# Nanobody design against the DnaG Toprim domain

The target was the Toprim domain of DNA primase DnaG from Sulfolobus acidocaldarius.

Target sequence: PELIIVEGRADVINLLRYGYKNVIAVEGATGKIPQTLVDLTKQKKAVIAFLDGDHGGDLILKELLSSNIKLDYVARAPT

Starting nanobody, numbered sequentially along the chain: DVQLVESGGGLVQPGGSLRLSCAASGRTSSLSAMGWFRQAPGKEREFIGAIDLRTGNTYYALSEYGRFTISRDNSKNTLYLQMNSLRPEDTAVYYCAATRTIGLLYEENADYWGQGTLVTVSS

This is the structural model for those sequences.
Amino acid sequence: PELIIVEGRADVINLLRYGYKNVIAVEGATGKIPQTLVDLTKQKKAVIAFLDGDHGGDLILKELLSSNIKLDYVARAPT
Amino acid sequence: DVQLVESGGGLVQPGGSLRLSCAASGRTSSLSAMGWFRQAPGKEREFIGAIDLRTGNTYYALSEYGRFTISRDNSKNTLYLQMNSLRPEDTAVYYCAATRTIGLLYEENADYWGQGTLVTVSS
């Protein structure tokens, strides 16, 4: 089972509609990735970040990479 | 009932670019994702990236982020892998794979595989 990290709540709803599971939003988490999320990613076989291809998504990716989060994959939304 | 055929491999110099193709035929409407793996000599096969065929979202292994791009030609059931800034360590057999399973593409859930195409990056 994977863990999917998305930017916001709308993304969570959309992915759940497509049958994905374990989807967590990080909206409002700029500059602060919760330790509980970091711990959770270490328990999962695969961790993927679904991010928009815009500047906001780039900033979130930078924040994720600077944390102790286990991150395996990155998704780009088609533009 | 689904066949995948890769093409486009070959010899390329470091820093160069190469585009691989994967043509899908047969019952392709049953597929939920298609993607690329590679296997270098003496190493385990590793995931490169994939596209969710239902949403159009692409995703990539973090280690390859930024250098490789996946796209498709809907009219031809063809998946592409554009590889840029190639390095000798990118030398491997590249495989196209596809799954009927909803979710992410993994080696373990890939129902269909191509024969592979060799990419050699060497000066």
């Amino acid at each position: 089972p994977e863990l999917i990290i998305v930017e916001g709540r709308a993304d969570v709803i959309n992915l759940l509609r497509y049958g994905y599971k374990n989807v967590i939003a990080v909206e409002g988490a700029t500059g602060k990735i919760p330790q509980t999320l970091v711990d959770l990613t270490k328990q999962k076989k695969a961790v993927i970040a679904f991010l928009d291809g815009d500047h906001g998504g780039d900033l979130i990716l930078k924040e994720l990479l600077s944390s102790n989060i286990k991150l395996d994959y990155v998704a780009r939304a088609p533009t | 009932d689904v066949q995948l055929v890769e093409s486009g491999g070959g010899l390329v110099q470091p820093g160069g670019s190469l585009r691989l193709s994967c043509a899908a035929s047969g019952r392709t409407s049953s597929l939920s994702a298609m993607g690329w793996f590679r296997q270098a000599p003496g190493k385990e096969r590793e995931f490169i990236g994939a596209i969710d065929l239902r949403t159009g979202n692409t995703y990539y292994a973090l280690s390859e982020y930024g250098r490789f791009t996946i796209s498709r030609d809907n009219s031809k059931n063809t998946l592409y892998l554009q590889m840029n800034s190639l390095r000798p360590e990118d030398t491997a057999v590249y495989y196209c794979a596809a799954t009927r399973t909803i979710g992410l593409l993994y080696e373990e859930n890939a129902d269909y595989w191509g024969q592979g195409t060799l990419v050699t990056v060497s000066s």

All structures and outcomes here are predictions, with no binding experiments behind them.

## CDR2, CDR3 and the target's tyrosine loop

The first variant combined D52M, R54A, N57V and T58W in CDR2, and the modelled interface was about as good as before. M52 replaced a hydrogen bond to target Y20 with nonpolar contact against Y20 and F50. A54 stayed against target Y18 but gave up a bond to its backbone, V57 kept the contact with target F50, and W58 lost the backbone pairing with target R76. Extra hydrophobic contact may have offset the missing bonds. The starting design remained the current lead.

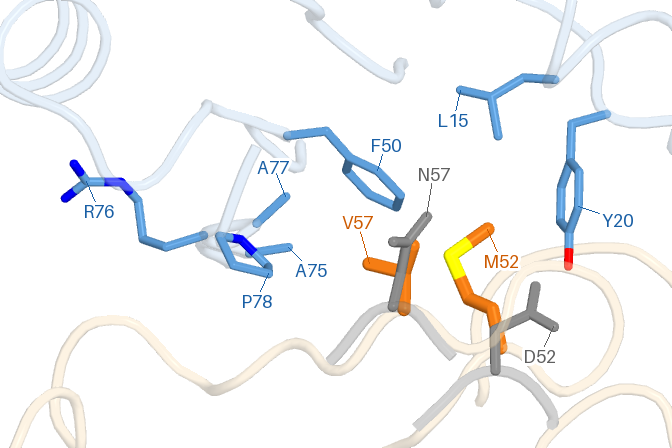
Binder mutations N57V and D52M near target Y20 and F50, with old side chains in gray, new ones in orange and target residues in blue. These views use one predicted model apiece and draw its polar contacts as dashes; the discussion ignores those that don't recur across predictions.

D111Y alone, in CDR3, left expected binding essentially unchanged and was not kept. Neither aspartate nor tyrosine made lasting contact with the target, which probably explains why so different a side chain mattered so little.

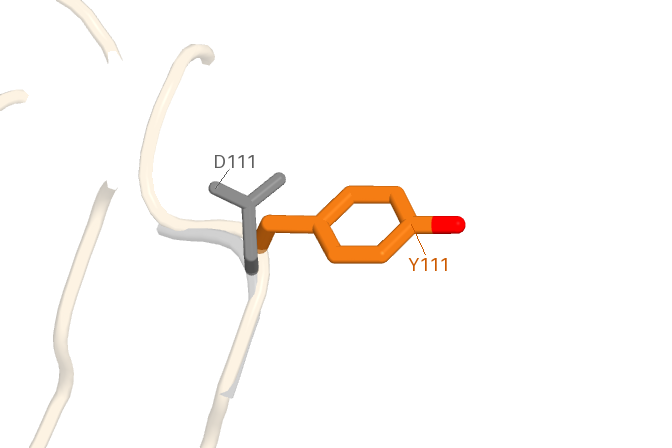
Binder mutation D111Y, with no target residue near enough to draw.

With D52E, I102R and D111Y together, the modelled interface improved, and this variant became the current lead. The longer E52 preserved the hydrogen bond to target Y20. R102 gave up isoleucine's contact with target G19 without finding another partner, while binder Y59 lost target I48 and binder Y106 lost its bond to target E2. These contacts do not explain the gain. Since D111Y had been neutral alone, one or both of the other mutations probably contributed.

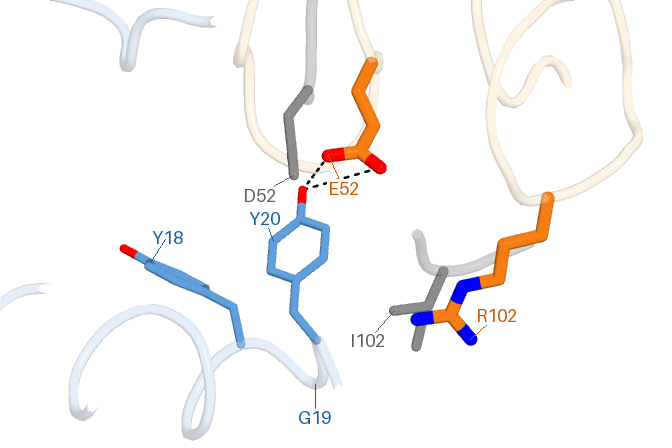
Binder mutations D52E and I102R beside target Y18, G19 and Y20.

## The strand pairing and surrounding loops

T58D, in CDR2, made the modelled interface deteriorate sharply and was discarded. The backbone of T58 had bonded to that of target R76, in the strand that also paired with binder Y60 and L62. With aspartate, no reliable binding arrangement emerged. An acid near an arginine can look attractive, but the existing bond belonged to the main chain, whose shape the branched threonine may have supported better.

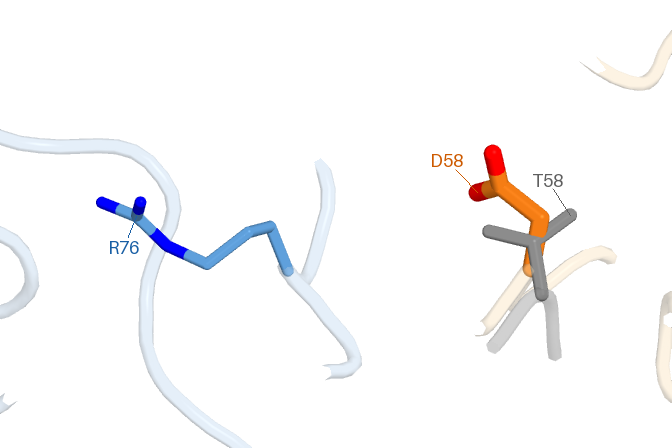
Binder mutation T58D next to target R76.

A variant carrying L31I in CDR1, T55G in CDR2, and T101R and N109D in CDR3 was expected to be a much stronger binder and became the current lead. Position 55 only grazed target P78 before and after, and the other mutated residues had no persistent target partners. Binder Y106 regained its bond to target E2, while binder E52 lost its bond to target Y20 and binder L104 moved off target E2 and I48. Altered loop shape is a plausible cause, but the contacts neither account for the size of the gain nor single out a mutation.

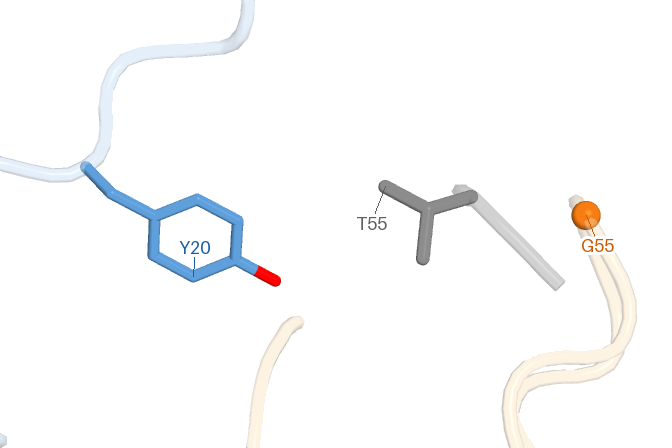
Binder mutation T55G with target Y20.

Pairing N57K in CDR2 with Y106H in CDR3 gave a much weaker expected binder, so the current lead stayed. N57 had rested against target F50, and Y106 had hydrogen-bonded to target E2, but the variant could not be placed reliably. Lysine may have brought charge too near a hydrophobic surface, or the shorter histidine may have failed to reach the glutamate.

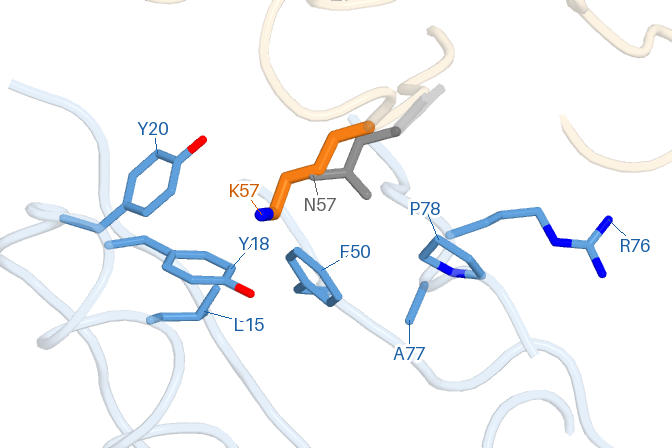
Binder mutation N57K near target Y20, F50 and R76.

The modelled interface also deteriorated severely with G56L, T58I and Y59W in CDR2 plus L104Y in CDR3, and none was retained. In the current lead, G56 lay at the edge of target R76 and P78, T58 paired with target R76, Y59 bonded to target Y20 and met A75, and L104 leaned on target Y73. The variant had no dependable pose. Every replacement was larger, so crowding is a reasonable guess.

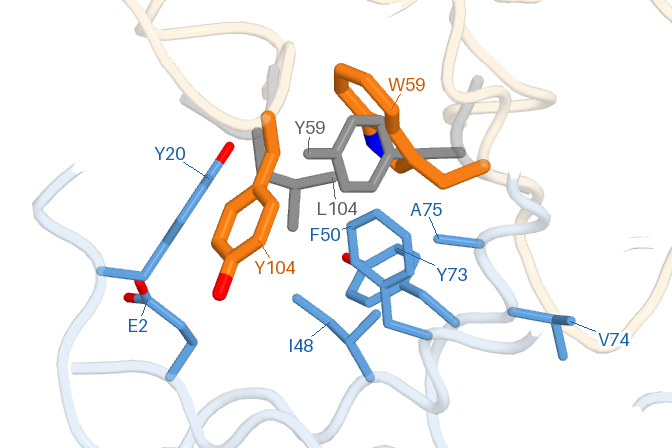
Binder mutations Y59W and L104Y among target E2, Y20, I48, Y73 and A75.

T58Y alone was expected to bind far more weakly and was set aside. The tyrosine only skimmed target V74, A75 and R76, and the backbone bond to R76 disappeared. New contacts from binder L104 to target E2 and I48, and from binder Y106 to target K45, did not compensate. The ring probably disturbed the strand pairing, although T58W had lost the same bond at no net cost, perhaps cushioned by its accompanying mutations.

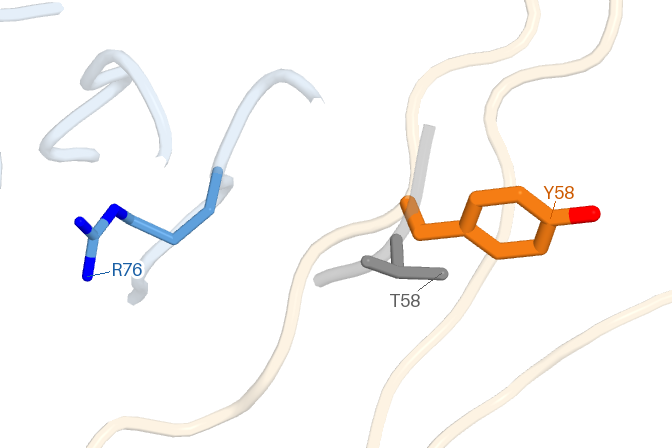
Binder mutation T58Y next to target R76.

With T58S, the modelled interface deteriorated, though less severely, and threonine was kept. Serine preserved the backbone bond to target R76, and binder L104 gained contact with target E2 and I48, so the contacts offer no clear cause. Serine lacks threonine's methyl group, suggesting that branching helped hold this segment in an extended shape.

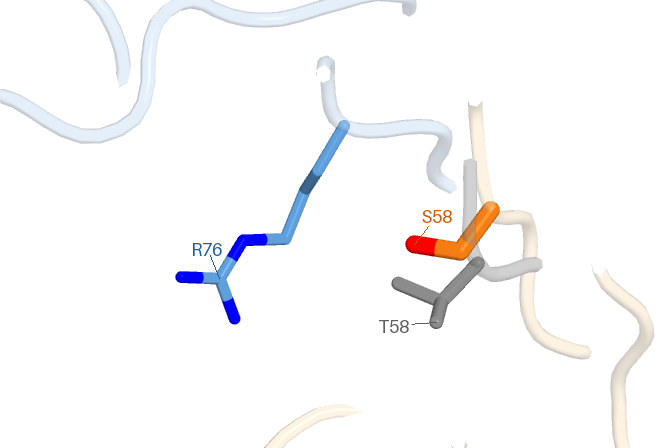
Binder mutation T58S next to target R76.

S32T in CDR1 and T99G in CDR3 together improved the modelled interface and were carried forward. Neither position engaged the target consistently, before or after. Elsewhere, binder E52 recovered its bond to target Y20, binder R101 formed a salt bridge with target E2, and binder R102 bonded to the backbone of target Y18. The pair may have let the loops settle so that the arginines introduced earlier could reach partners.

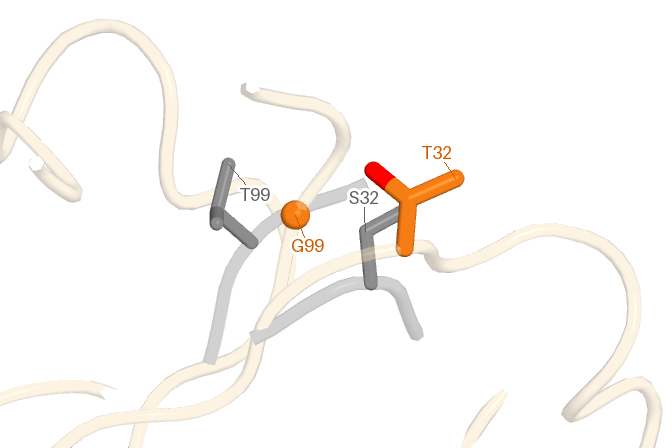
Binder mutations S32T and T99G, with no target residue near enough to draw.

## The hydrophobic patch beside target Y20

The CDR2 variant E52L with G56M was expected to be a far weaker binder and was dropped. E52 had hydrogen-bonded to target Y18 and Y20, whereas leucine merely brushed Y20. M56 reached target I4, Y20, I48 and F50, but binder N57 lost target F50, binder T58 lost its pairing with target R76, and binder Y59 lost its bond to target Y20. Methionine seems to have occupied the patch at the expense of CDR2's existing fit, though its effect cannot be separated from leucine's.

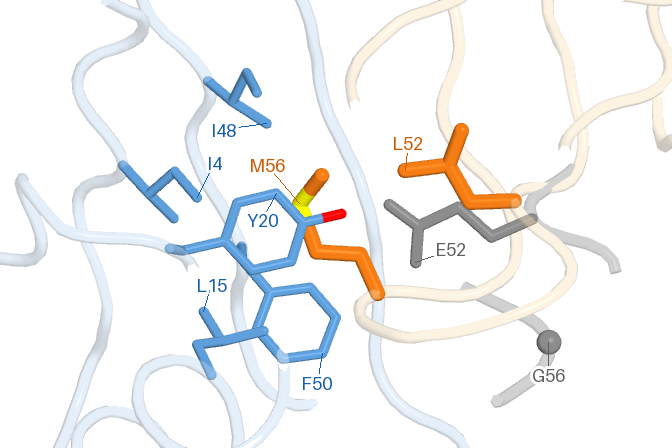
Binder mutations G56M and E52L near target I4, Y20, I48 and F50, with the old binder overlaid on the new pose.

Y59F, in CDR2, yielded a stronger expected binder and became the current lead. Removing the hydroxyl cost a hydrogen bond to target Y20, but the ring now nestled against Y20 and I48 as well as A75. Binder N57 took up a bond to target Y20, binder E52 gained side-chain packing there, and binder R102 met target G19. A wholly nonpolar ring apparently suited this patch, with a neighbour satisfying the target's tyrosine instead.

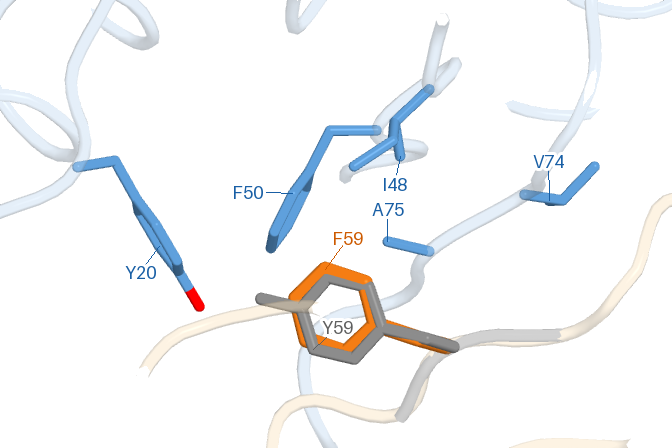
Binder mutation Y59F among target Y20, I48, F50 and A75.

## CDR3 and CDR2 at target E2 and Y20

The modelled interface deteriorated with R101Y, which was not adopted. The salt bridge to target E2 vanished, and tyrosine found no lasting partner. Binder E52 also lost its packing against target Y20, and binder T58 lost a hydrogen bond to the target R76 backbone. This single mutation supports a role for positive charge opposite the target's glutamate.

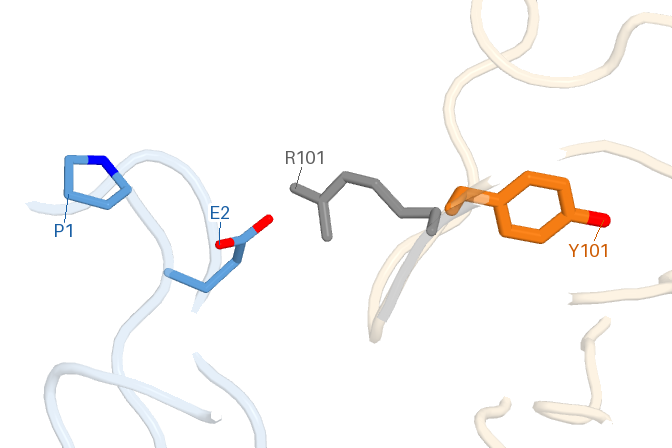
Binder mutation R101Y beside target P1 and E2.

Restoring the original residue through R102I gave a weaker expected binder, so arginine stayed. R102 had lain along target Y18, G19 and Y20 and bonded to the Y18 backbone, while isoleucine reached only Y20. Binder E52 and N57 also lost interactions with target Y20, and binder F59 lost target I48. Arginine's length and hydrogen-bond donors probably fitted this loop better, even though it had made no stable contact when introduced.

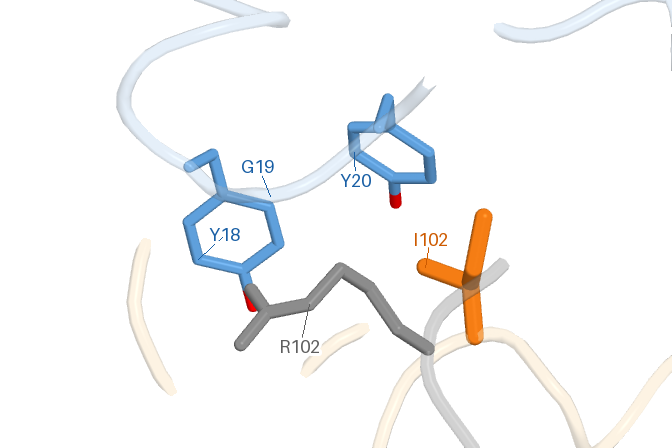
Binder mutation R102I beside target Y18, G19 and Y20.

Combining T58N, F59T and Y106F caused a large deterioration in the modelled interface, and the current lead stood. N58 kept the main-chain pairing with target R76 but lost threonine's additional bond to that backbone. The small T59 retained target A75 while losing Y20 and I48, and F106, lacking a hydroxyl, let go of target E2. Binder E52 and N57 also lost their bonds to target Y20. Any of these losses could have contributed.

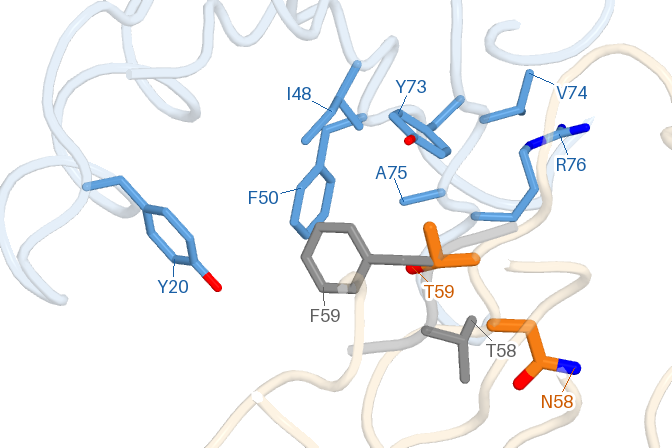
Binder mutations F59T and T58N near target Y20, I48, A75 and R76.

A much weaker binder was expected from E52W, L104Y and Y106K, and they were not kept. Target E2 gained a hydrogen bond from Y104 and a salt bridge from K106. However, W52 left target Y18 and Y20 for F50, binder N57 and F59 lost their interactions with target Y20, and binder T58 lost a bond to target R76. The new polar contacts seemingly could not repay the disruption around CDR2.

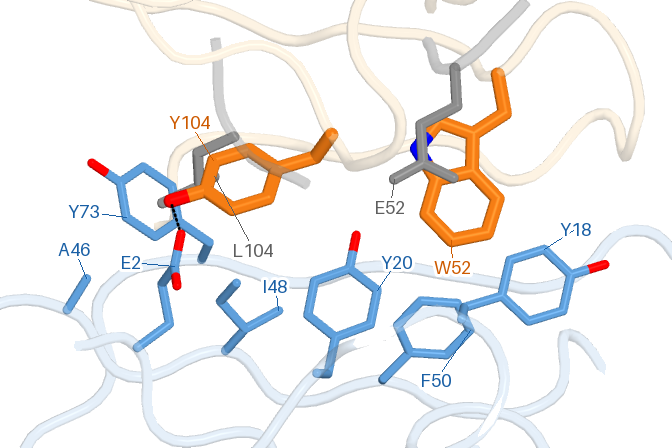
Binder mutations L104Y and E52W among target E2, Y18, Y20, I48 and F50.

With N57Y, R102E and Y106F, the modelled interface deteriorated greatly, and the variant was rejected. Y57 lay against target F50 and A77 without asparagine's bond to Y20. E102 disengaged from the target loop, plausibly because a carboxylate cannot donate hydrogen bonds as arginine does, and F106 exchanged target E2 for Y73. Binder E52 also lost its hold on target Y20. The individual costs remained unresolved.

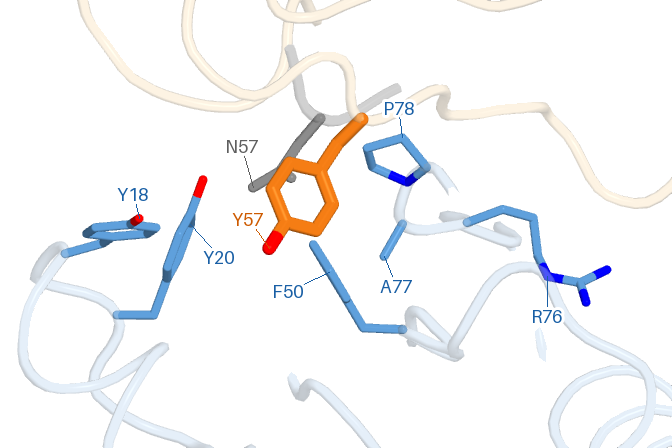
Binder mutation N57Y near target Y20, F50 and A77.

## The interface as a whole

The best design was the lead established by Y59F, which was expected to be a much stronger binder than the start. It carried L31I, S32T, D52E, T55G, Y59F, T99G, T101R, I102R, N109D and D111Y, and its interface was predicted with confidence.

Final sequence: DVQLVESGGGLVQPGGSLRLSCAASGRTSSITAMGWFRQAPGKEREFIGAIELRGGNTFYALSEYGRFTISRDNSKNTLYLQMNSLRPEDTAVYYCAAGRRRGLLYEEDAYYWGQGTLVTVSS

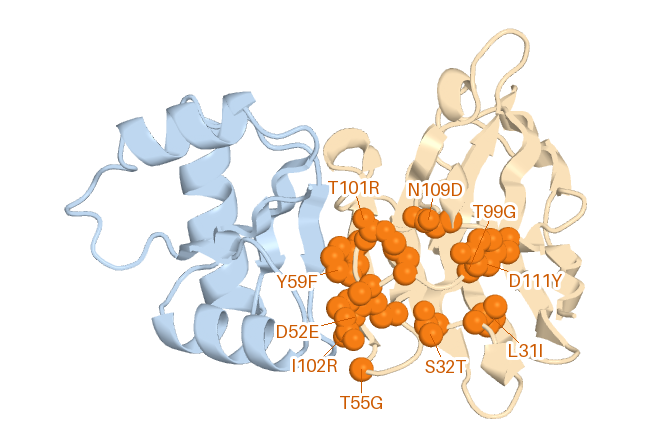
The final complex, with the target in pale blue, the binder in pale orange and side chains changed from the start as orange spheres.

The predictions favored a binder that paired its backbone at T58, Y60 and L62 with target R76, V74 and D72. Threonine at binder position 58 outperformed aspartate, tyrosine and serine in single mutations. The framework side chains F47, L62 and Y65 covered nearby hydrophobic target residues, including Y73, L65 and L61, but were never varied.

Around target Y20, the favored binder had a nonpolar aromatic ring at 59, supported by hydrogen bonds from E52 and N57. In CDR3, the predictions preferred arginine at 101 for target E2 and at 102 for the target's Y18 loop. Binder L104 supplied packing against target I48 and Y73, and binder Y106 offered a hydroxyl to target E2. The evidence for binder positions 52, 57, 104 and 106 came only from combined mutations.

The predictions also rewarded some loop changes outside the contact surface. They argued against replacing T58, removing either of those arginines, or adding bulk to CDR2 at the expense of the strand pairing and the hydrogen bonds around target Y20.